# A nanobody against corrinoid adenosyltransferase

The target is corrinoid adenosyltransferase from Pseudomonadota.

Target sequence: MGNRLSKLTTRTGDAGETGIAGNRRLSKFHPRIQAIGDVDELNCCVGVLRSHPLPAPLQPVLERIQQELFNLGGELAMPECHLINAEHVDALEAETDRFNASLPPLKDFVLPGGGAAAAAAHMARAVCRRAERSVWAAHAEEALRPALAQYLNRLSDLMFVFCRLLAREAAHDEVLWNKPAAPGSGHPATDGEQGE

Starting nanobody, numbered sequentially along the chain: EVQLVESGGGLVQPGGSLRLSCAASGGISSAILIGWFRQAPGKEREFVAAIDWVSGTTAYADSVKGRFTISADNSKNTAYLQMNSLKPEDTAVYYCAKIDWLRSGDWGQGTLVTVSS

Structure prediction before any mutation:
């Protein structure tokens, strides 16, 4: 009857042993437990990214991703509950294509690093790739539906596109600030002001 | 304290319908998964259906797909399980629970559904 509130260890018999996780007892080092923790951390990283000023189109996408990551964690905890499906994976692919298409050609983009938002997106991308590996490790112990790893794989691609977009935003601001349309710069007068 | 209350069980003939309710009180404000589970005599408790309260994403066990529909009414803090085309093998005590993988949920007392002529 214990009744300690805890994350995964309460499944060891306190909170309905025949309950949500099918009466399974798992060590804290079990690969599925590690995958759940990594997805939770990934969701926190997306939250940190969202706390920065971002271009308006990114916020609703990131909000949806956080809800889906919560559901992915739920499916890892209870694999019979199929919450992440092909439509969620397809949506990530579509968003990746959409945002990638709006990026300028590489020859016009000369930014090596990126401000705080881009750094947060890089952290989310890296943690997402680790979460994907953890899901594969859990799958090797006991099979999981392919959509879970596929979702994380596609999400890391989207985070990479966001890294590029956000780094370009920072470089654009820095370039315009550090390199005013200087006197005598030849023809840059026709290169207008920023117009956002 | 007690966050979920099941209701709506009863006796019904094969082919009939029932609607179960899972009323949530206090504490429920953000992303939350609500699941329905059932336990027939002598069998293990099994998953029936789940809904993400915010997005409306649903999941169903294969044995109930097409017959059962889970939904949520955010204004009443209540999730519903509409059970149609009931069969004797659907006879069980039905439980609703939060699926909160960061914190274990509590089981309620359940609501008995009996499908019998």
């Amino acid at each position: 009857m214990g009744n300690r509130l805890s994350k995964l260890t309460t499944r060891t018999g306190d909170a309905g042993e025949t309950g949500i996780a099918g009466n399974r007892r798992l060590s804290k080092f079990h690969p599925r437990i590690q995958a759940i923790g990594d997805v939770d951390e990934l969701n926190c990283c997306v939250g940190v990214l969202r706390s920065h000023p971002l271009p308006a189109p990114l916020q609703p996408v990131l909000e949806r991703i956080q809800q889906e990551l919560f559901n992915l964690g739920g499916e890892l905890a209870m694999p019979e509950c199929h919450l992440i499906n092909a439509e969620h994976v397809d949506a990530l692919e579509a968003e990746t294509d959409r945002f990638n298409a709006s990026l300028p050609p590489l020859k016009d983009f000369v930014l090596p690093g990126g401000g705080a938002a881009a750094a947060a997106a890089h952290m989310a991308r890296a943690v997402c790739r680790r979460a994907e590996r953890s899901v594969w490790a859990a799958h090797a112990e006991e099979a999981l539906r392919p959509a879970l790893a596929q979702y994380l794989n596609r999400l890391s691609d989207l985070m990479f596109v966001f890294c590029r977009l956000l780094a370009r935003e920072a470089a654009h601001d820095e370039v315009l600030w550090n390199k005013p349309a200087a006197p005598g710069s030849g023809h840059p007068a026709t290169d207008g002001e920023q117009g956002e | 304290e007690v966050q979920l209350v099941e209701s709506g069980g009863g006796l019904v003939q094969p082919g009939g319908s029932l609607r179960l309710s899972c009323a949530a009180s206090g504490g429920i404000s953000s992303a939350i998964l609500i699941g329905w589970f059932r336990q027939a005599p002598g069998k293990e408790r099994e998953f029936v259906a789940a809904i993400d309260w915010v997005s409306g994403t649903t999941a169903y066990a294969d044995s109930v797909k097409g017959r059962f529909t889970i939904s949520a009414d955010n204004s009443k803090n209540t999730a519903y399980l509409q059970m149609n085309s009931l069969k004797p093998e659907d006879t069980a005590v039905y439980y609703c629970a939060k699926i909160d993988w960061l914190r274990s949920g509590d089981w309620g007392q359940g609501t008995l559904v009996t499908v019998s002529s």

All structures here are generated by a model, and every effect on binding is predicted from them rather than measured.

## CDR2 and CDR3 along the target's surface

The first step swaps Thr57→Phe in the binder's CDR2, and it is predicted to hurt binding badly. Thr57 only grazes the target's Asn71 and Leu83, and with Phe in its place the nanobody cannot be placed on the target with confidence. An aromatic ring may need more room than this spot offers, though there is no reliable complex to confirm it. The starting design remains the baseline, the best design so far, on which the next swap is made.

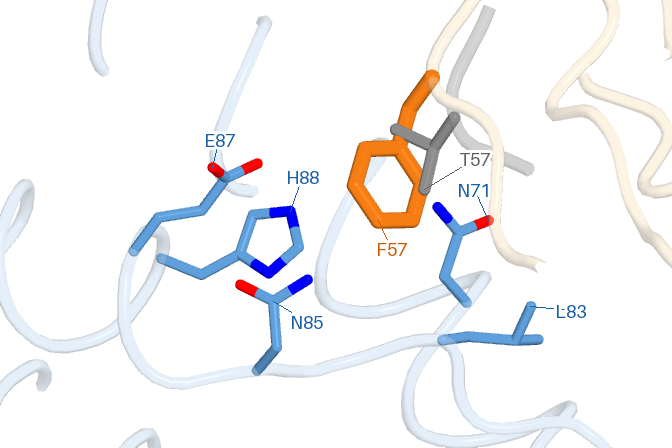
Thr57→Phe near the target's Asn71, Leu83 and His88, with the old side chain in gray, the new one in orange and target residues in blue. The close-ups each come from a single predicted structure, whose polar contacts are dashed; only those that persist from model to model count as bonds in the text.

Built from the same baseline, the Ile99→Leu variant is predicted to be a far weaker binder. Ile99 lies in CDR3 and rests against Met78 in a target loop, whereas the Leu version finds no convincing binding arrangement. The two side chains match in size and are both hydrophobic, so the likely issue is shape: Ile branches next to the backbone, and Leu one carbon farther out. Ile99 stays.

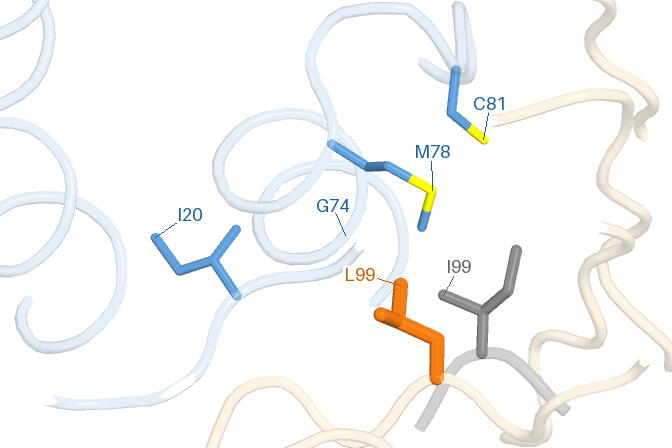
Ile99→Leu, with the target's Ile20, Gly74, Met78 and Cys81.

Should Asp52→Asn in CDR2 and Trp101→Pro in CDR3 be adopted together, the target is expected to be held more tightly. Asn52 keeps the packing and the hydrogen bond that Asp makes with the target's Asn71, without the negative charge. Trp101 spreads over the target's helical residues Ile36, Asp40, Phe70, Gly73 and Gly74, while the compact Pro covers just Phe70 and Gly73. The nanobody shifts, bringing its Ile32 onto the target's Phe70 and its Val54 onto Gln67, and taking its Ile99 off Met78.

Glycines leave a flat patch on a helix, and a small, rigid ring may allow a closer approach to it. Neither swap is tested alone, however, so the gain belongs to the pair. Both enter the baseline.

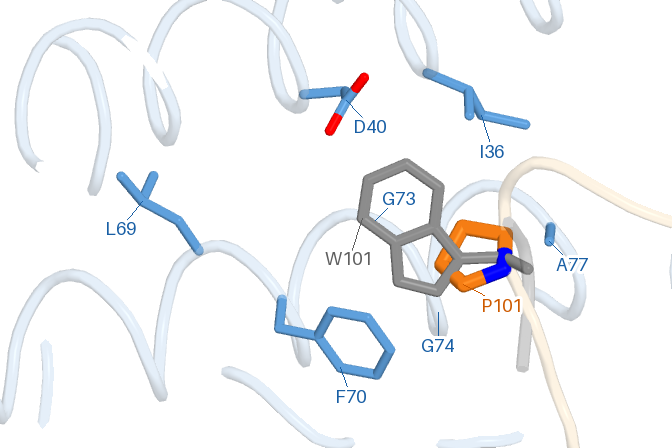
Trp101→Pro, with the target's Ile36, Asp40, Phe70, Gly73 and Gly74.

Following Ile28→Thr in CDR1 and Leu102→Arg in CDR3, predicted binding is enhanced. Position 28 has no lasting contact with the target in either form. Position 102 lies against the target's Asp40 before and after, and a positive side chain is a plausible neighbor for that carboxylate, although the model shows packing only and no salt bridge. Elsewhere, the binder's Asn52 gains a hydrogen bond to the target's Gln67, and its Thr57 eases off Leu83. The two swaps cannot be credited separately, and both are carried forward.

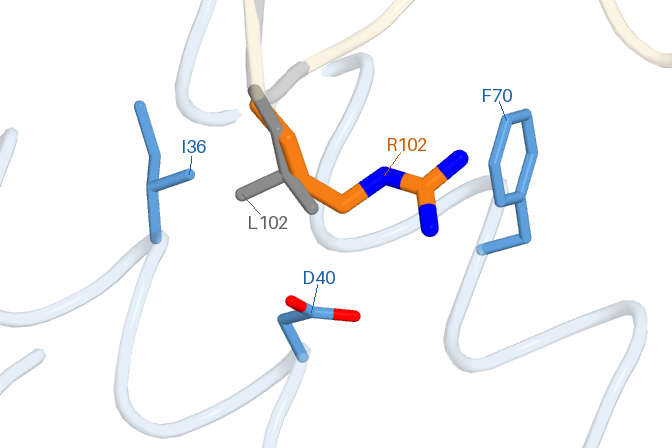
Leu102→Arg, with the target's Ile36, Asp40 and Phe70.

## Around the target's Gln67, Leu83 and Asp40

A quick pass on Val54→Ile in CDR2 predicts little change in binding. Both residues lean on the target's Gln67, and the extra carbon of Ile finds no new partner. The baseline keeps Val54.

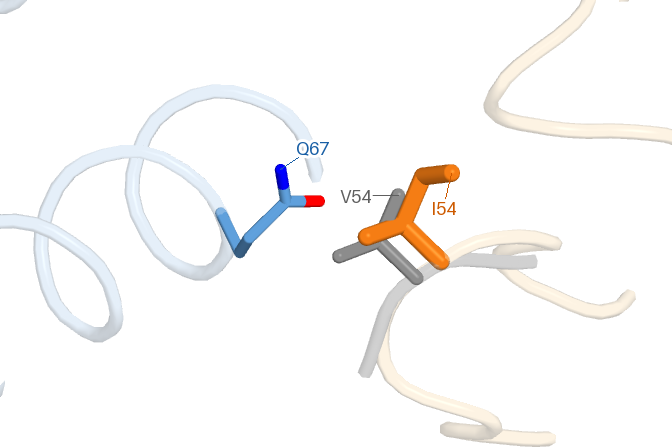
Val54→Ile beside the target's Gln67.

The variant combining Ala59→Leu in CDR2 with Gly105→Lys in CDR3 is modelled as a much weaker binder than the baseline. Ala59 nestles against Cys81 and Leu83 in the target's loop, and Gly105 makes no consistent contact. With both replaced, no trustworthy complex emerges. Leu could crowd a site that suits a methyl group, or Lys could disturb CDR3 through its length or charge, and this step cannot tell which. Both swaps are dropped.

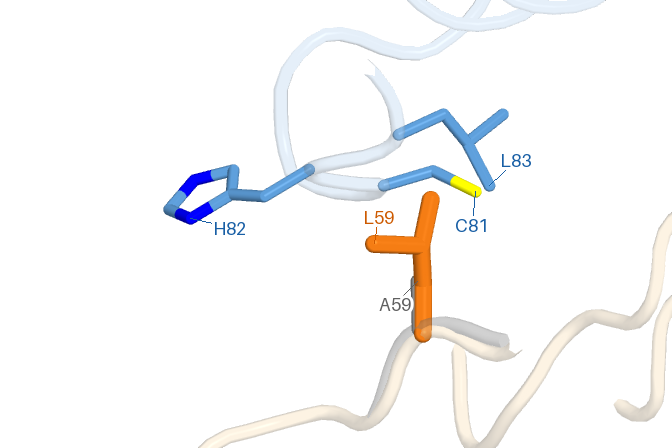
Ala59→Leu, with the variant laid onto the earlier design's pose beside the target's Cys81, His82 and Leu83.

If Val54→Ile is paired with Arg102→Tyr, the target is expected to be held more weakly. Ile54 still meets the target's Gln67. Where Arg102 simply lies against the target's Asp40, Tyr also hydrogen-bonds to it and reaches Ile36, and the nanobody shifts. These added contacts do not explain the loss. Since Val54→Ile alone is neutral on this baseline, suspicion falls on the Tyr or on the combination. Neither is kept.

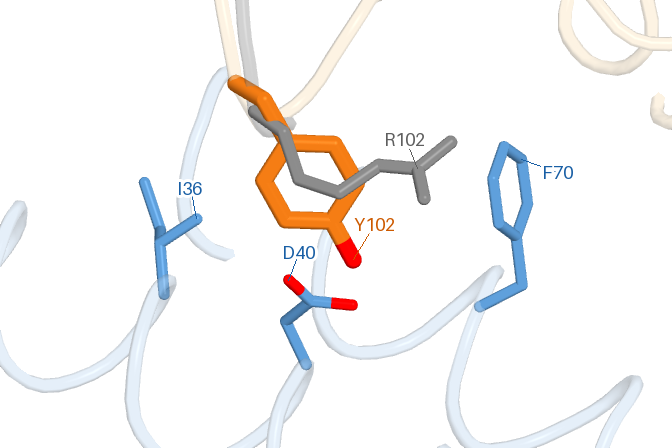
Arg102→Tyr, with the target's Ile36, Asp40 and Phe70.

After Thr57→Val in CDR2, computed binding is reduced. Thr57 brushes the target's Asn71, Leu83 and His88, while Val brushes only the first two. Separately, the binder's Trp107 picks up a contact with the target's Gly22. Val has nearly the shape of Thr, with a methyl in place of the hydroxyl, so this result and the earlier Phe suggest that this partly polar spot prefers a small, polar residue. Thr57 stays.

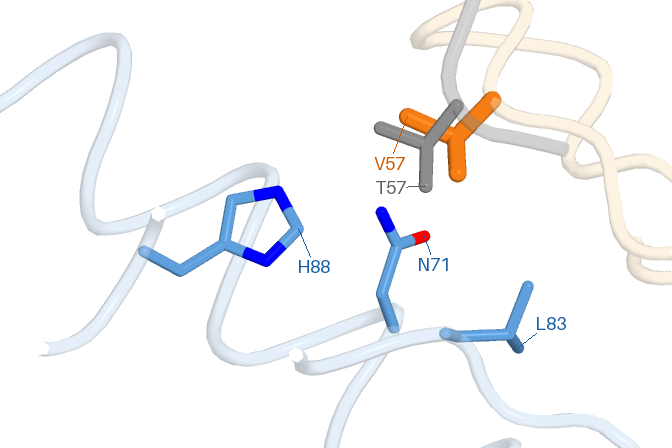
Thr57→Val, with the target's Asn71, Leu83 and His88.

## CDR3, CDR1 and the surface around the target's Phe70

The next step, Gly105→Phe in CDR3, is predicted to help binding. Gly has no side chain to offer the target, whereas the Phe ring settles against Ala21 on a target strand. The nanobody adjusts its position: its Thr57 regains the target's Leu83, its Ser104 leaves Gly19, and its Trp107 loses a hydrogen bond to Asn23. The new hydrophobic packing apparently outweighs those losses, and Phe105 joins the baseline.

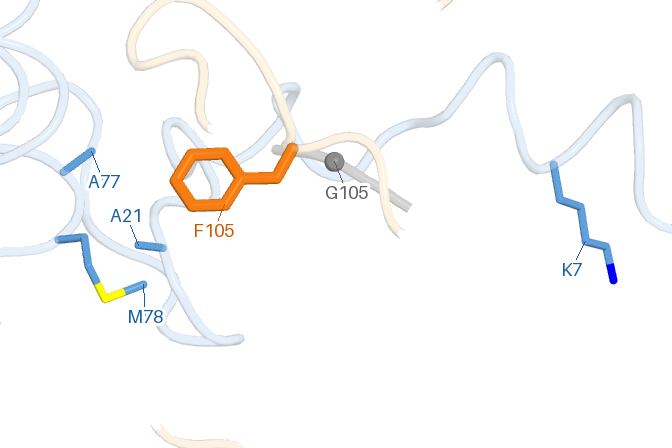
Gly105→Phe, with the target's Lys7, Ala21, Ala77 and Met78.

A variant with Thr57→Ala in CDR2 and Asp100→Glu in CDR3 is built from this new baseline, and it is predicted to be the weaker binder. Thr57 sits against the target's Leu83, but the shorter Ala only skims Leu83 and Asn71. Asp100 touches the target's Phe70, while Glu, with the same charge and one more carbon, holds no stable contact. As the nanobody moves, its Pro101 loses the target's Gly74 and its Trp107 recovers the hydrogen bond to Asn23. Both swapped positions give up packing, so either could be responsible, and neither swap is retained.

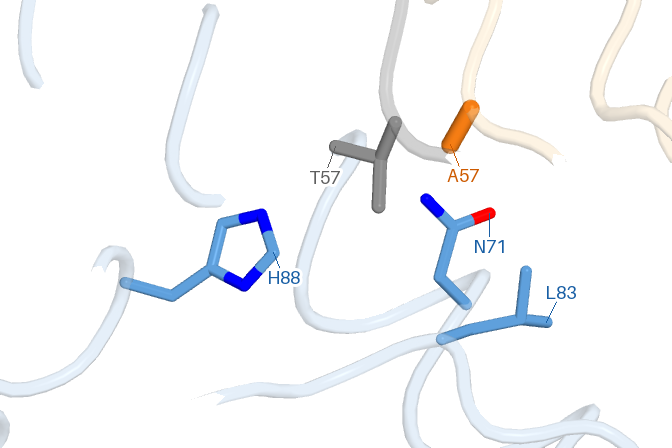
Thr57→Ala, with the target's Asn71, Leu83 and His88.

Should Leu33→Val be adopted in CDR1, the modelled grip on the target loosens. Leu33 spans two hydrophobic target residues, Phe70 on a helix and Leu83 in the loop, and the shorter Val reaches only Phe70. The nanobody also shifts, and its Phe105 comes away from the target's Ala21. Leu's reach across both residues seems to help seat the binder, and it stays in the baseline.

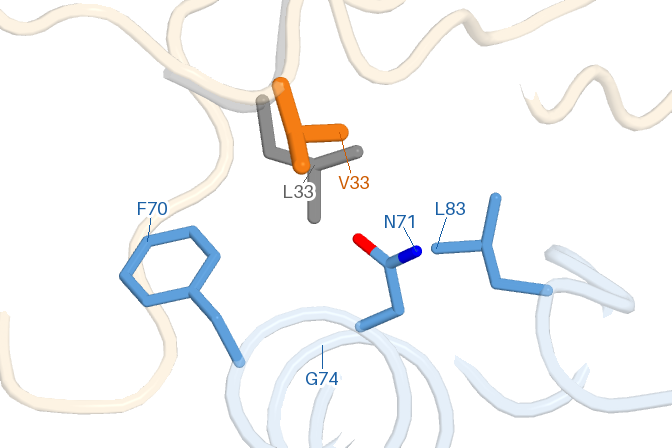
Leu33→Val, with the target's Phe70, Asn71, Gly74 and Leu83.

Following Ala31→Ile in CDR1 and Trp53→Arg in CDR2, predicted binding is essentially unaltered. Ala31 touches the target's Phe70, while Ile31 has no regular partner, and position 53 has none as either Trp or Arg. The binder's Thr57 also loses its packing against the target's Leu83. Those lost contacts may count for little, or the two swaps may offset each other. The baseline is unchanged.

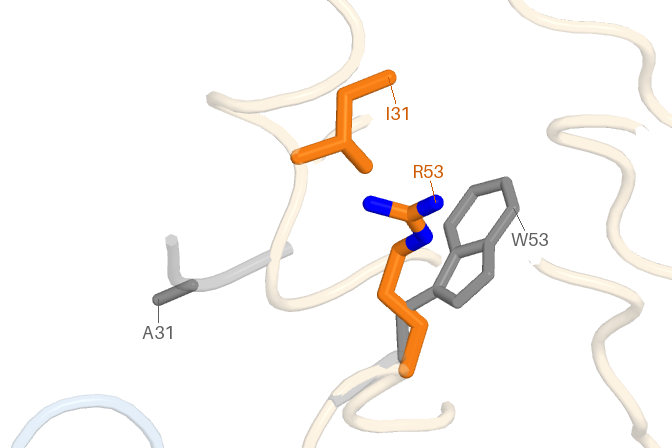
Ala31→Ile and Trp53→Arg, with the old binder laid onto the new pose and no target residue near enough to draw.

## The rim and center of the interface

Taken together, Ser29→Arg in CDR1 and Ser104→Pro in CDR3 are predicted to hurt binding. Neither position engages the target consistently before or after, so the contacts give no explanation. An indirect effect is possible, since Pro restricts a loop's backbone and Arg adds bulk and charge. Both serines remain.

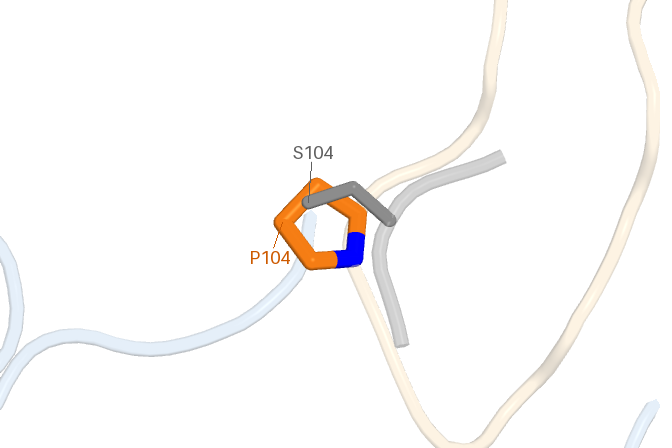
Ser104→Pro, with no target residue close enough to be shown.

The Leu33→Gln variant is computed to be a far weaker binder than the baseline. Leu33 links the target's Phe70 and Leu83, and with Gln the model settles on no dependable complex. Gln has the length to reach, but it would put a polar amide between two hydrophobic side chains. Read alongside the Val result, this suggests that the position needs both reach and nonpolar character. Leu33 is kept.

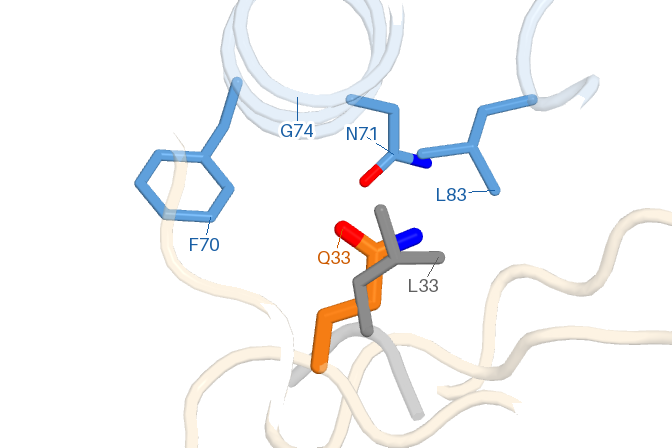
Leu33→Gln, with the target's Phe70, Asn71, Gly74 and Leu83.

If Arg102→Tyr is made on its own, the target is expected to be held about as tightly as before. Arg102 contacts the target's Asp40, while Tyr lies across Ile36, Asp40 and Phe70, this time without a hydrogen bond. Broader packing may make up for the lost charge. The baseline has gained Phe105 since Tyr was paired with Val54→Ile, so that earlier loss could reflect either the pairing or the older background. Arg102 stays.

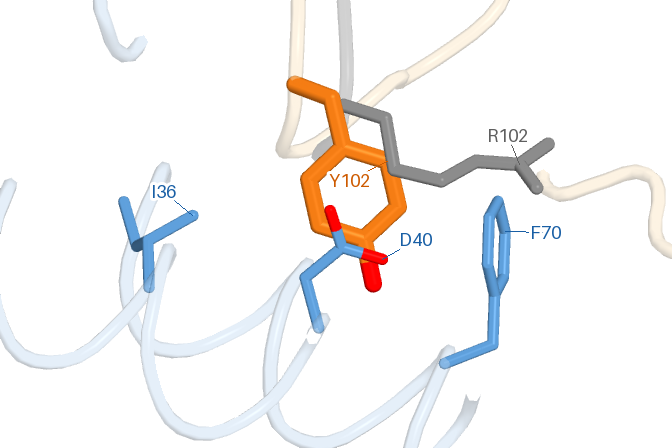
Arg102→Tyr beside the target's Ile36, Asp40 and Phe70.

After Ser29→Arg alone, modelled binding is about the same. Neither Ser nor Arg at this CDR1 position keeps contact with the target, though the binder's Trp107 now touches the target's Gly22. Because the same baseline fares worse when Ser104→Pro is included, the proline is the likelier cause of that loss. The swap is not carried forward.

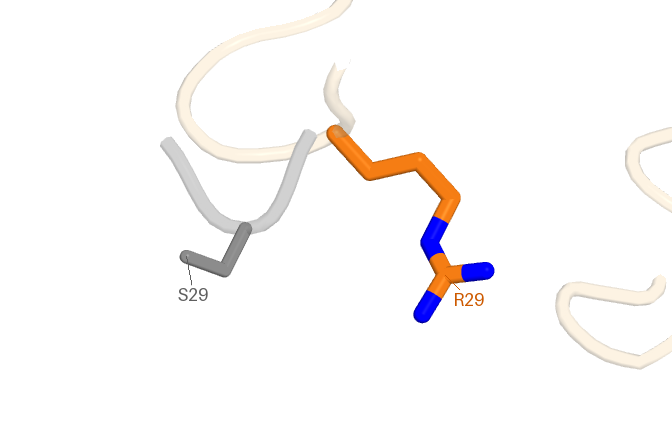
Ser29→Arg, with no target residue within drawing range.

## The whole interface

The best design carries Ile28→Thr, Asp52→Asn, Trp101→Pro, Leu102→Arg and Gly105→Phe. It is predicted to bind far better than the starting nanobody, with moderate confidence in the modelled interface.

Final sequence: EVQLVESGGGLVQPGGSLRLSCAASGGTSSAILIGWFRQAPGKEREFVAAINWVSGTTAYADSVKGRFTISADNSKNTAYLQMNSLKPEDTAVYYCAKIDPRRSFDWGQGTLVTVSS

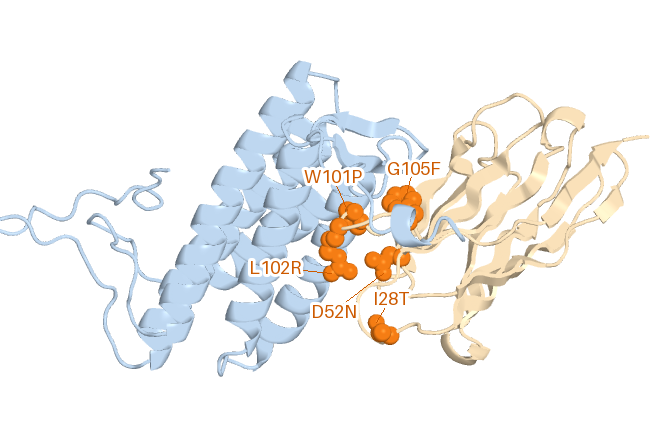
The whole final complex, with the target in pale blue, the binder in pale orange and the side chains that differ from the start as orange spheres.

The predictions favor a binder that covers the target's Phe70 and the loop from Met78 to Leu83. The clearest preferences are for a hydrophobic Leu at binder position 33, long enough to span Phe70 and Leu83, and for Phe over Gly at 105, against the target's Ala21. A small, polar Thr suits position 57. The binder's Ala59 and its framework residues Phe37 and Phe47 also cover the loop, though the framework pair is never varied.

Along the target's helices, the favored design has a neutral Asn52 hydrogen-bonding to Gln67 and Asn71, Asp100 beside Phe70, a compact Pro101 over Phe70, Gly73 and Gly74, and Arg102 against Asp40. Support for these choices comes from paired swaps, so their individual worth is less certain. Position 54 accepts Ile and position 102 accepts Tyr when each is tried singly, with no predicted gain.

The predictions argue against a shorter or polar residue at 33, Phe or Val at 57, and probably Pro at 104, as well as Leu at 99 in the starting design. They also disfavor the pairs Leu59 with Lys105, Ala57 with Glu100, and Ile54 with Tyr102. Overall, they favor side chains matched to the local shape and polarity over those that simply touch more of the target.